The target is an ACT domain-containing protein from Siphonobacter, possibly a single domain of it: MKQISFQTNLDSPLGIQLIKETLAPLGITRFSVDFISHSLEVFSEWIAPERIAEALKKLDIHCQLLAVK

The starting binder is a nanobody, numbered sequentially along its chain: QVQLQESGGGLVQAGSSLRLACAATGSVFNIILSGWYRQAPGKQRGMVAIIENGDRTVYADSVKGRFTISRDNAKNTVYLQMNSLKPEDTATYYCHATTPHGGRVNVEEDQYWGQGTQVTVSS

The two are predicted to dock like this:
Amino acid sequence: MKQISFQTNLDSPLGIQLIKETLAPLGITRFSVDFISHSLEVFSEWIAPERIAEALKKLDIHCQLLAVK
Amino acid sequence: QVQLQESGGGLVQAGSSLRLACAATGSVFNIILSGWYRQAPGKQRGMVAIIENGDRTVYADSVKGRFTISRDNAKNTVYLQMNSLKPEDTATYYCHATTPHGGRVNVEEDQYWGQGTQVTVSS
Repeated sequence: MKQISFQTNLDSPLGIQLIKETLAPLGITRFSVDFISHSLEVFSEWIAPERIAEALKKLDIHCQLLAVK
Repeated sequence: QVQLQESGGGLVQAGSSLRLACAATGSVFNIILSGWYRQAPGKQRGMVAIIENGDRTVYADSVKGRFTISRDNAKNTVYLQMNSLKPEDTATYYCHATTPHGGRVNVEEDQYWGQGTQVTVSS
């Protein structure tokens, strides 16, 4: 299981359900958002980080990859 | 520890209005009421309206101009004013909230849903 970290423009917890619905088709069910640091942590085995970033762009969420652990 | 109670649903004729309310109760500081979702028979739950910090609102295209979301933070209550109701608005309407911990929301643990209130719009 890889932990993928992004810096984002997320500024509110209110859209987390929309993020969940957007990431579900990629098989992603585990993630968290920090609205103070604007970071997104995603847990996935198989999905390239750029595909996550592309999917979230549809919600005007801009993701910059910080790390893959 | 957080309970969300929806009210205001019912059976109405097309063209009518309803006002839904969702009150949050419990011992949780930092509860943030986020909005309304709905689920019609045979469909997935979908966003209807959300209200963000700074009063920015987002609506589903199908309800824009007819529905208005508002929030009363003093009462821990979010409202959905639904005007010009159509049969396609028939659904169970669910209130949604989050409880951030130090600014972090975990999608699996820090979300809450009400039990739902039925809205039925007859032609």

The nanobody covers a helix and a neighbouring strand. Its CDR1, CDR2 and framework side chains rest on the target's helical Pro13, Leu14, Gln17 and Leu18. CDR3 runs alongside the strand, with binder Gly103, Val105 and Val107 making backbone hydrogen bonds to target Phe35, Val33 and Phe31. All structures here are computer predictions, and all outcomes are calculated from their interfaces rather than measured.

The first design, with Ser34Leu in CDR1, is a better predicted binder. The serine touches target Leu14, whereas the leucine has no lasting contact. Instead, binder Leu33 now meets target Pro13 and Leu14, and binder Ile32 trades target Leu14 for Phe35. The benefit seems indirect, perhaps a reseating of the loop. This becomes the best design so far.

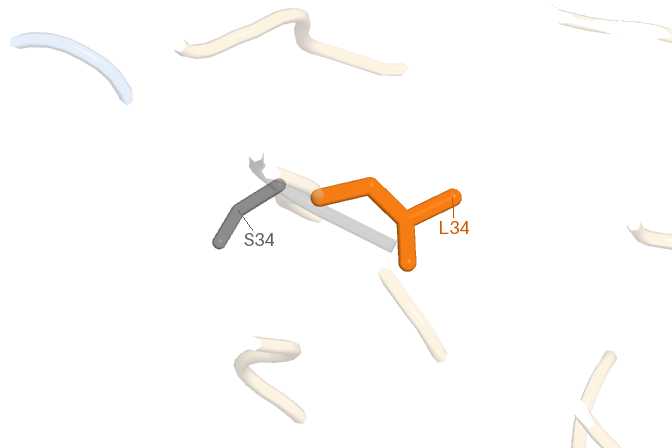
Ser34Leu, with the old binder laid onto the new pose, the old side chain gray and the new orange; target residues, otherwise blue, are too distant to appear. Throughout, dashed lines are the polar contacts of just the one model drawn; the text follows the consensus of the predictions, so the two can differ.

Adding Asn106Asp and Val107Thr in CDR3 gives a design that ranks higher. Where the asparagine only grazes the strand, Asp106 forms a salt bridge with target Arg30 and rests on target Ser32. Thr107 keeps the valine's backbone pairing and adds hydrogen bonds to the target backbone at Thr29 and Phe31. Either could explain the gain, and both are kept.

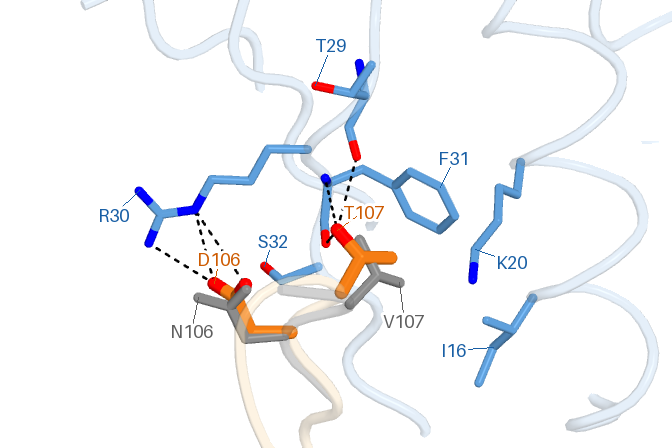
Asn106Asp and Val107Thr with target Thr29, Arg30, Phe31 and Ser32.

Leu33Ile with Thr98Arg leaves the score about level. In CDR1, Ile33 holds target Pro13 but loses Leu14. In CDR3, Arg98 reaches target Ile16 but brings positive charge near Lys20. Gains and costs may cancel, and neither substitution is retained.

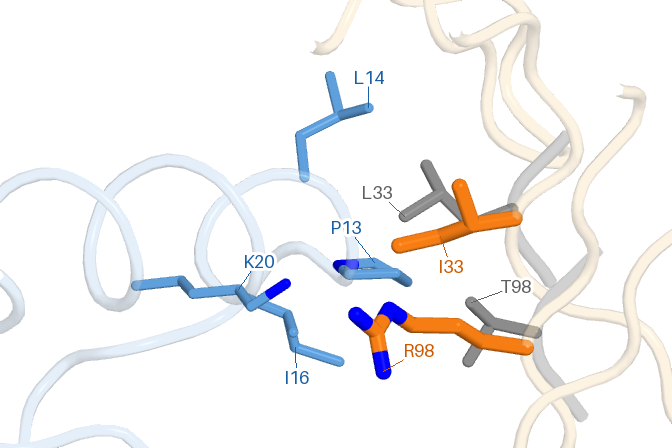
Leu33Ile and Thr98Arg with target Pro13, Leu14, Ile16 and Lys20.

The CDR2 pair Ile50Tyr and Glu52Met is predicted to be severely damaging. No reliable binding arrangement emerges. In the best design so far, Ile50 lies against target Leu14 and Gln17, and Glu52 hydrogen-bonds to target Ser12. A bulky ring might crowd the helix, and methionine cannot replace that bond.

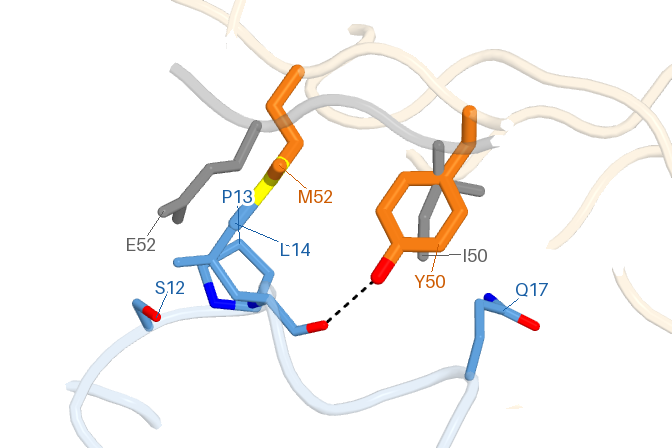
Ile50Tyr and Glu52Met with target Ser12, Pro13, Leu14 and Gln17.

With Ile51Ala and Val105Gln, the design ranks far lower. Its position on the target is uncertain. Binder Val105 normally sits against target Ile16 and Phe35, a greasy site probably unsuited to a longer, polar side chain. Binder Ile51 has no stable target contact, but may support CDR2 from within.

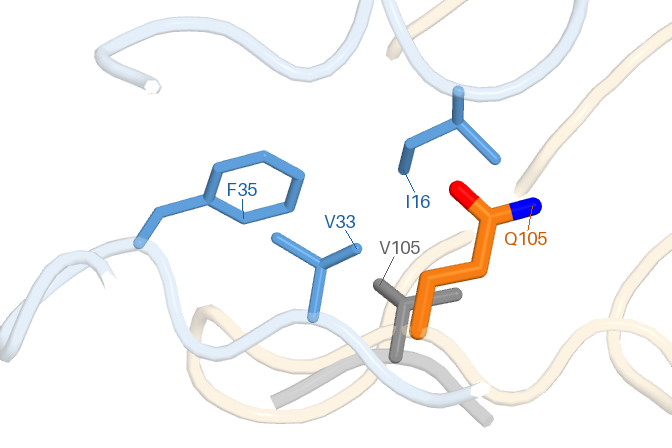
Val105Gln with target Ile16, Val33 and Phe35.

Ile50Trp plus Gly102Tyr makes a much poorer predicted binder. Tryptophan keeps the isoleucine's contact with target Gln17 but loses Leu14. Tyr102, like the glycine, only brushes target Ile36, and binder Val105 loses target Phe35. The added bulk appears to disturb existing packing.

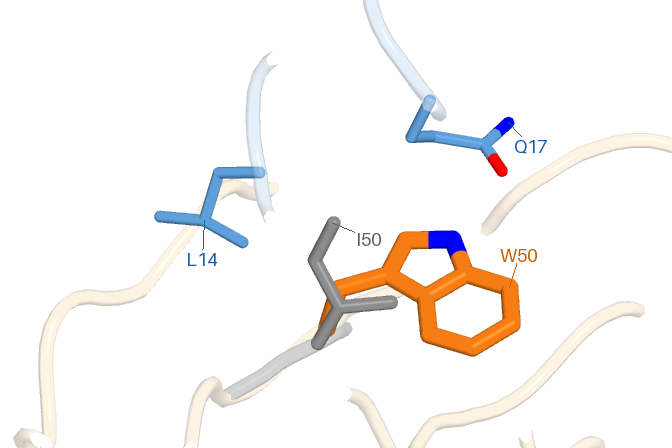
Ile50Trp with target Leu14 and Gln17.

A design carrying Ile50Asn and Arg56Ser in CDR2 is inferior by the score. The polar asparagine scarcely reaches target Leu14 and Gln17, and the serine lacks the arginine's hydrogen bond to target Ser12. Binder Val58 also loses Leu14, suggesting a looser hold on the helix. The pair is discarded.

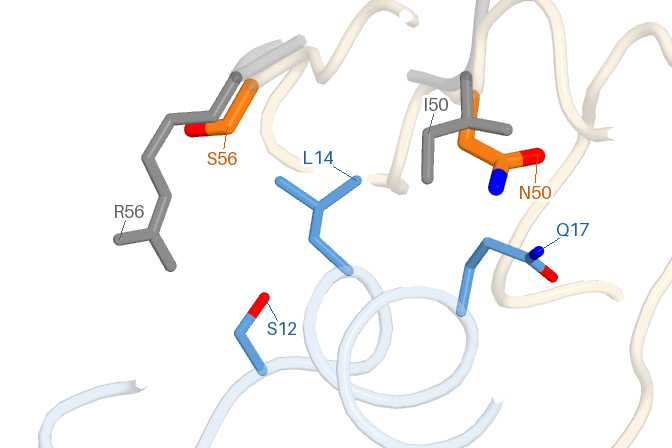
Ile50Asn and Arg56Ser with target Ser12, Leu14 and Gln17.

Val58Leu with Glu109Arg is predicted to be advantageous. The longer leucine in CDR2 exchanges target Leu14 for Gln17 and Leu18. Binder Leu33 gains target Ile16, and binder Glu52 bonds to the backbone of target Leu14. In CDR3, Arg109 replaces an uninvolved glutamate and approaches the like-charged target Arg30. Helix packing is therefore the likelier benefit, though the two are not separated. Both carry forward.

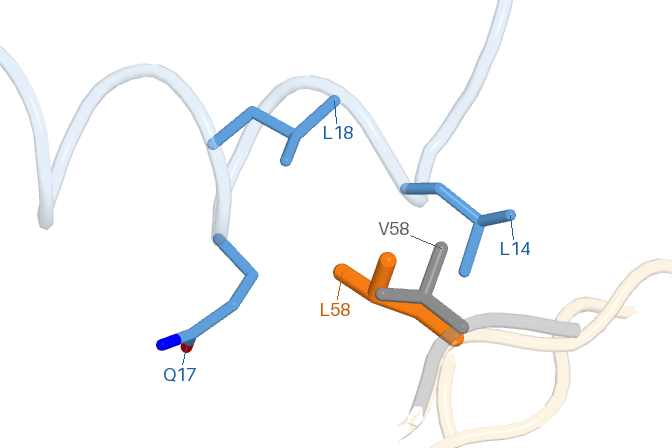
Val58Leu with target Leu14, Gln17 and Leu18.

Glu52Asp and Gly102Asn together rank about the same. The shorter acid still bonds to target Ser12 and touches Pro13 and Leu14, although the bond to Leu14's backbone goes. Asn102 remains at the fringe of target Ile36. The best design so far stands.

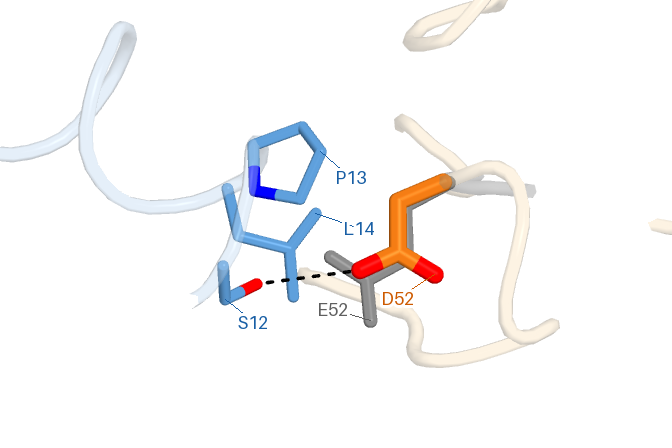
Glu52Asp with target Ser12, Pro13 and Leu14.

Combining Ile32Val and Gly103Val yields a poorer predicted binder. The shortened CDR1 side chain keeps target Pro13 but loses Phe35. Val103 preserves the backbone pairing and adds contact with target Ile36, yet neighbouring binder Arg104 loses its salt bridge to target Asp34. A branched residue in place of flexible glycine may strain CDR3.

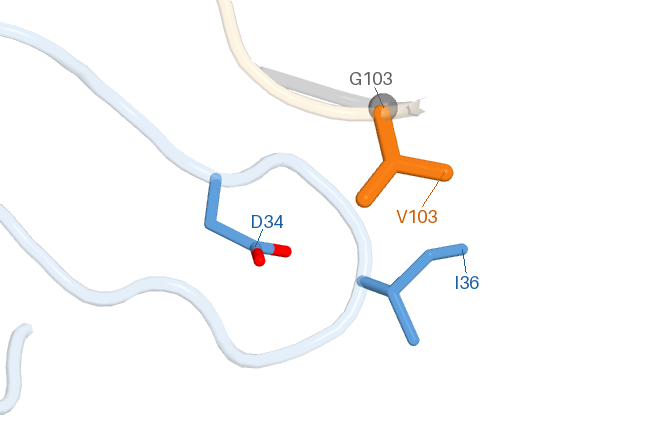
Gly103Val with target Asp34 and Ile36.

The design with Asn53Ile and Thr98Gln ranks lower. Ile53 gives up a faint contact with target Pro13, while Gln98 only skims target Ile16 and Lys20. Binder Glu52 loses its bond to the target backbone, but these small shifts do not clearly explain the decline.

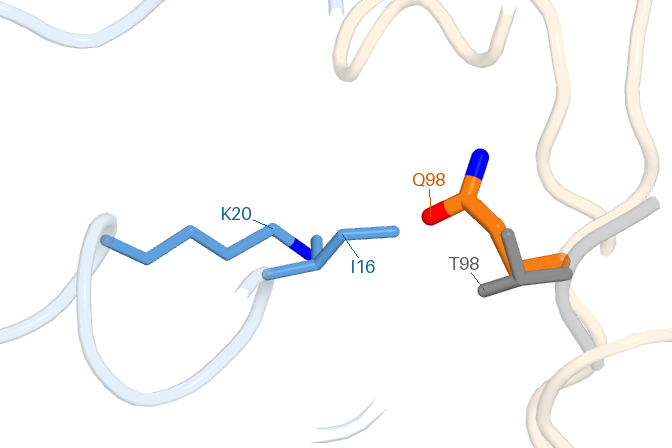
Thr98Gln with target Ile16 and Lys20.

Ile50Met with Arg104Thr is predicted to be damaging. Methionine retains target Gln17 but not Leu14. Arg104 lies across the target's strands, hydrogen-bonding to Ser32 and Ser39 and pairing its charge with Asp34. The short, neutral threonine offers only a hydrogen bond to Asp34. Either loss could matter.

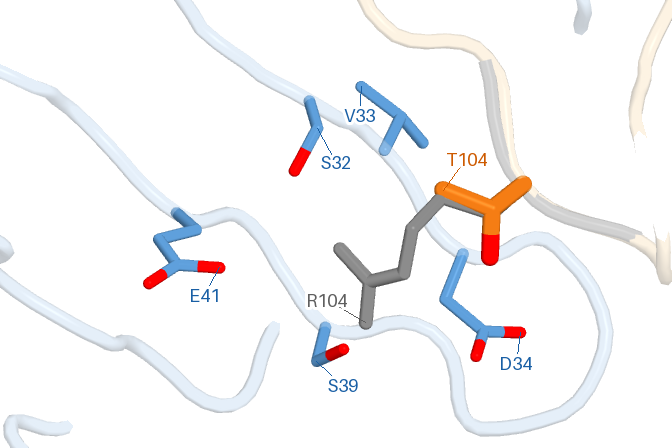
Arg104Thr with target Ser32, Asp34 and Ser39.

Arg56His, Arg104Tyr, Val105Thr and Thr107Ile give a design far inferior by the score. It cannot be placed with confidence. Binder position 56 is by now peripheral, so suspicion falls on CDR3, which loses the charge facing target Asp34, gains a hydroxyl beside target Ile16 and Phe35, and loses one near the target's Phe31 backbone.

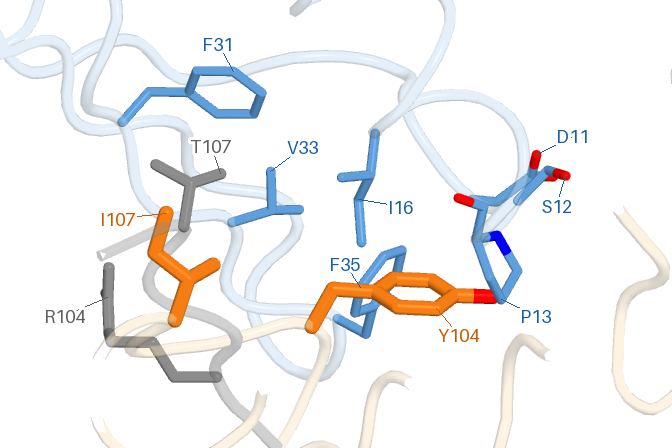
Arg104Tyr and Thr107Ile, laid onto the earlier pose, with target Ile16, Phe31, Val33 and Phe35.

Thr57Ser and Val105Ile produce a lower-ranking design. Binder position 57 hardly meets target Leu14 with either residue, and Ile105 makes the same contacts as valine. Binder Arg104 picks up contacts while Glu52 loses its bond to the target backbone. The cause is unclear, though the site at 105 may have little spare room.

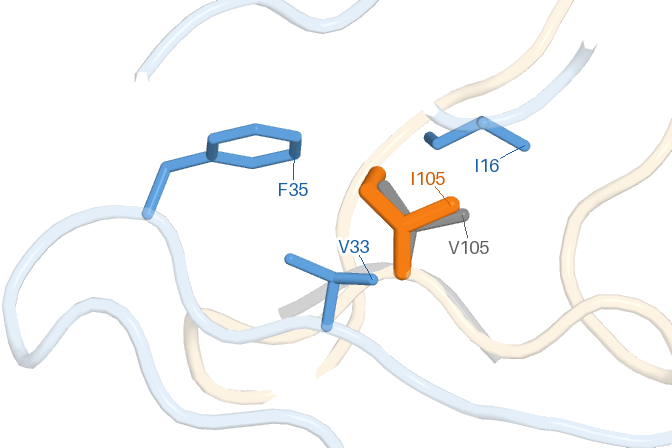
Val105Ile with target Ile16, Val33 and Phe35.

The CDR3 substitutions Asp106Pro and Glu108Asp make a far poorer predicted binder. No dependable pose is found. Both original acids form salt bridges with target Arg30. Proline removes one charge and could distort the paired backbone, while aspartate shortens the reach of the other.

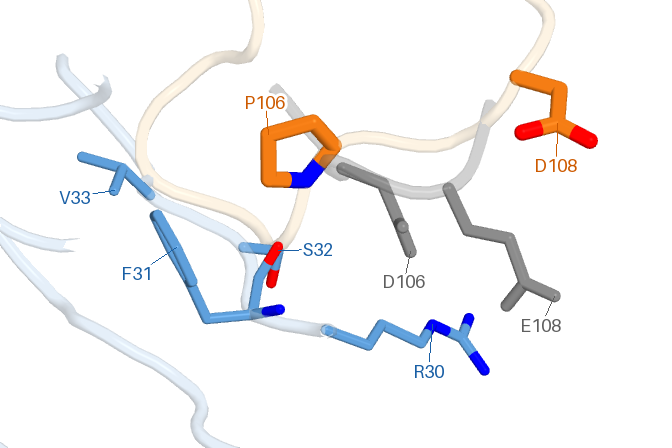
Asp106Pro and Glu108Asp, laid onto the earlier pose, with target Arg30, Phe31, Ser32 and Val33.

Glu52Asp, Pro100Ile, Asp106Trp and Gln111Glu together are superior by the score. Asp52 again keeps the bond to target Ser12. Two CDR3 positions without steady contacts now engage: Ile100 meets target Phe35, which binder Ile32 releases, and Glu111 forms a salt bridge with target Lys20. Trp106 gives up the salt bridge to target Arg30 but spreads over Ser32 and Phe43, an aromatic partner for its ring. No single substitution can be credited, and all enter the best design so far.

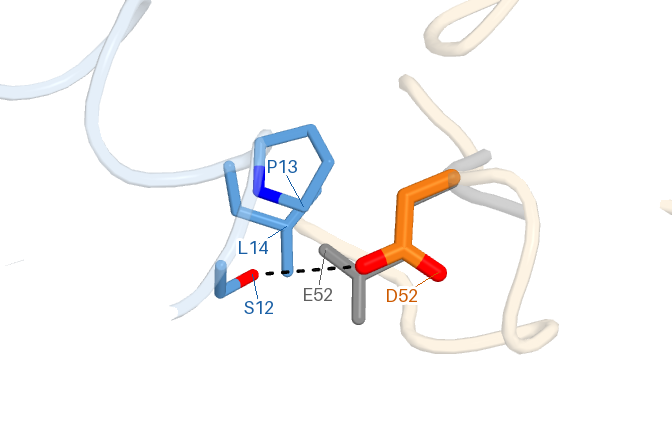
Glu52Asp with target Ser12, Pro13 and Leu14.

On its own, Arg56Leu is predicted to be tolerated, with little change in rank. The arginine rests on target Ser12 and Leu14, which leucine hardly reaches, so these contacts seem to contribute little. Arginine stays.

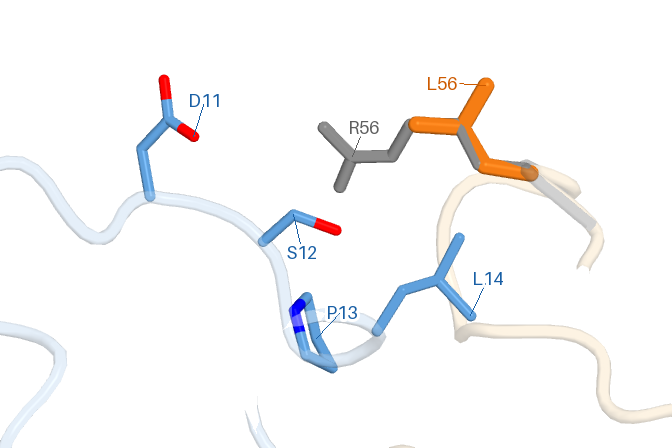
Arg56Leu with target Asp11, Ser12, Pro13 and Leu14.

Arg104Ser with Glu108Tyr ranks much lower. Serine hydrogen-bonds to target Asp34 but loses the arginine's salt bridge and its hold on target Ser32. Tyr108 leans on target Arg30, which the glutamate now only grazes. Losing Arg104 is the likelier cause, since every design that replaces it fares worse, although always alongside other substitutions.

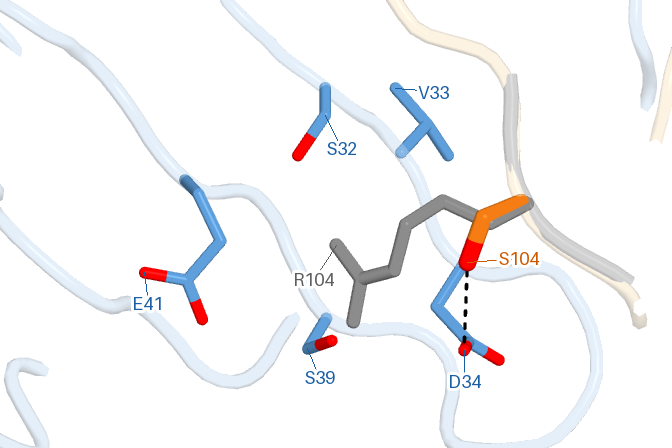
Arg104Ser with target Ser32, Asp34 and Ser39.

Leu33Ile and Asn53Val make no appreciable difference to the score. Ile33 keeps target Pro13 and Ile16 but again loses Leu14. Val53 drops the asparagine's slight touch on Pro13, and binder Ile100 leaves target Phe35. These losses appear affordable, but neither substitution is adopted.

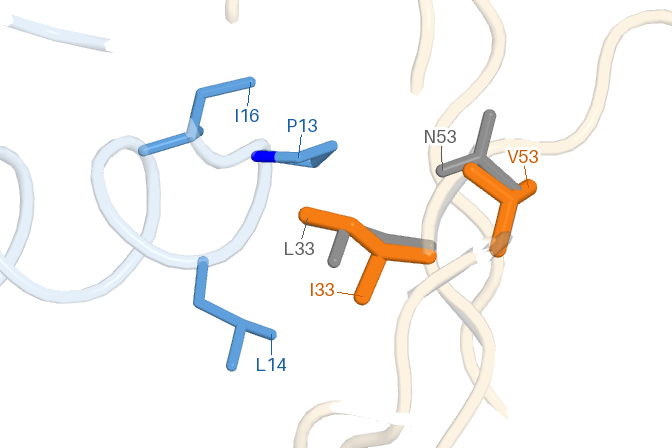
Leu33Ile and Asn53Val with target Pro13, Leu14 and Ile16.

The best design overall carries Ser34Leu, Glu52Asp, Val58Leu, Pro100Ile, Asn106Trp, Val107Thr, Glu109Arg and Gln111Glu. It ranks far above the start, and its interface is predicted with confidence.

Its sequence is: QVQLQESGGGLVQAGSSLRLACAATGSVFNIILLGWYRQAPGKQRGMVAIIDNGDRTLYADSVKGRFTISRDNAKNTVYLQMNSLKPEDTATYYCHATTIHGGRVWTERDEYWGQGTQVTVSS

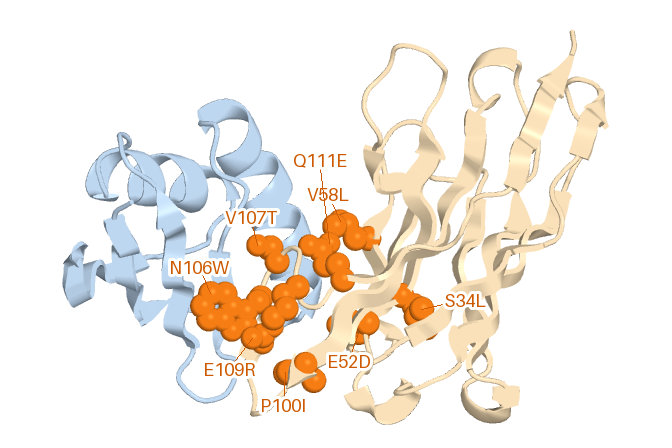
The whole final complex, with the target pale blue, the binder pale orange and side chains that differ from the start as orange spheres.

Against the target's helix, the predictions favor medium-sized aliphatic side chains: leucine or isoleucine at binder position 33, isoleucine at 50 and leucine at 58, covering target Pro13, Leu14, Ile16 and Gln17. Binder Leu34 appears to help indirectly, and either acid at 52 can bond to target Ser12.

Along the strand, they favor CDR3 backbone pairing through Gly103, Val105 and Thr107, with the compact valine against target Ile16 and Phe35. Binder Arg104 supplies a long, positive partner for target Asp34. Binder position 106 accepts an acid facing target Arg30 or a tryptophan reaching Phe43, and the best design adds Ile100 against target Phe35 and Glu111 opposite Lys20.

They disfavor aromatic, polar or methionine replacements at binder position 50, loss of Arg104, larger or polar residues at 105, and proline within the paired stretch. These warnings all come from combined substitutions, so each is an inference about the individual position.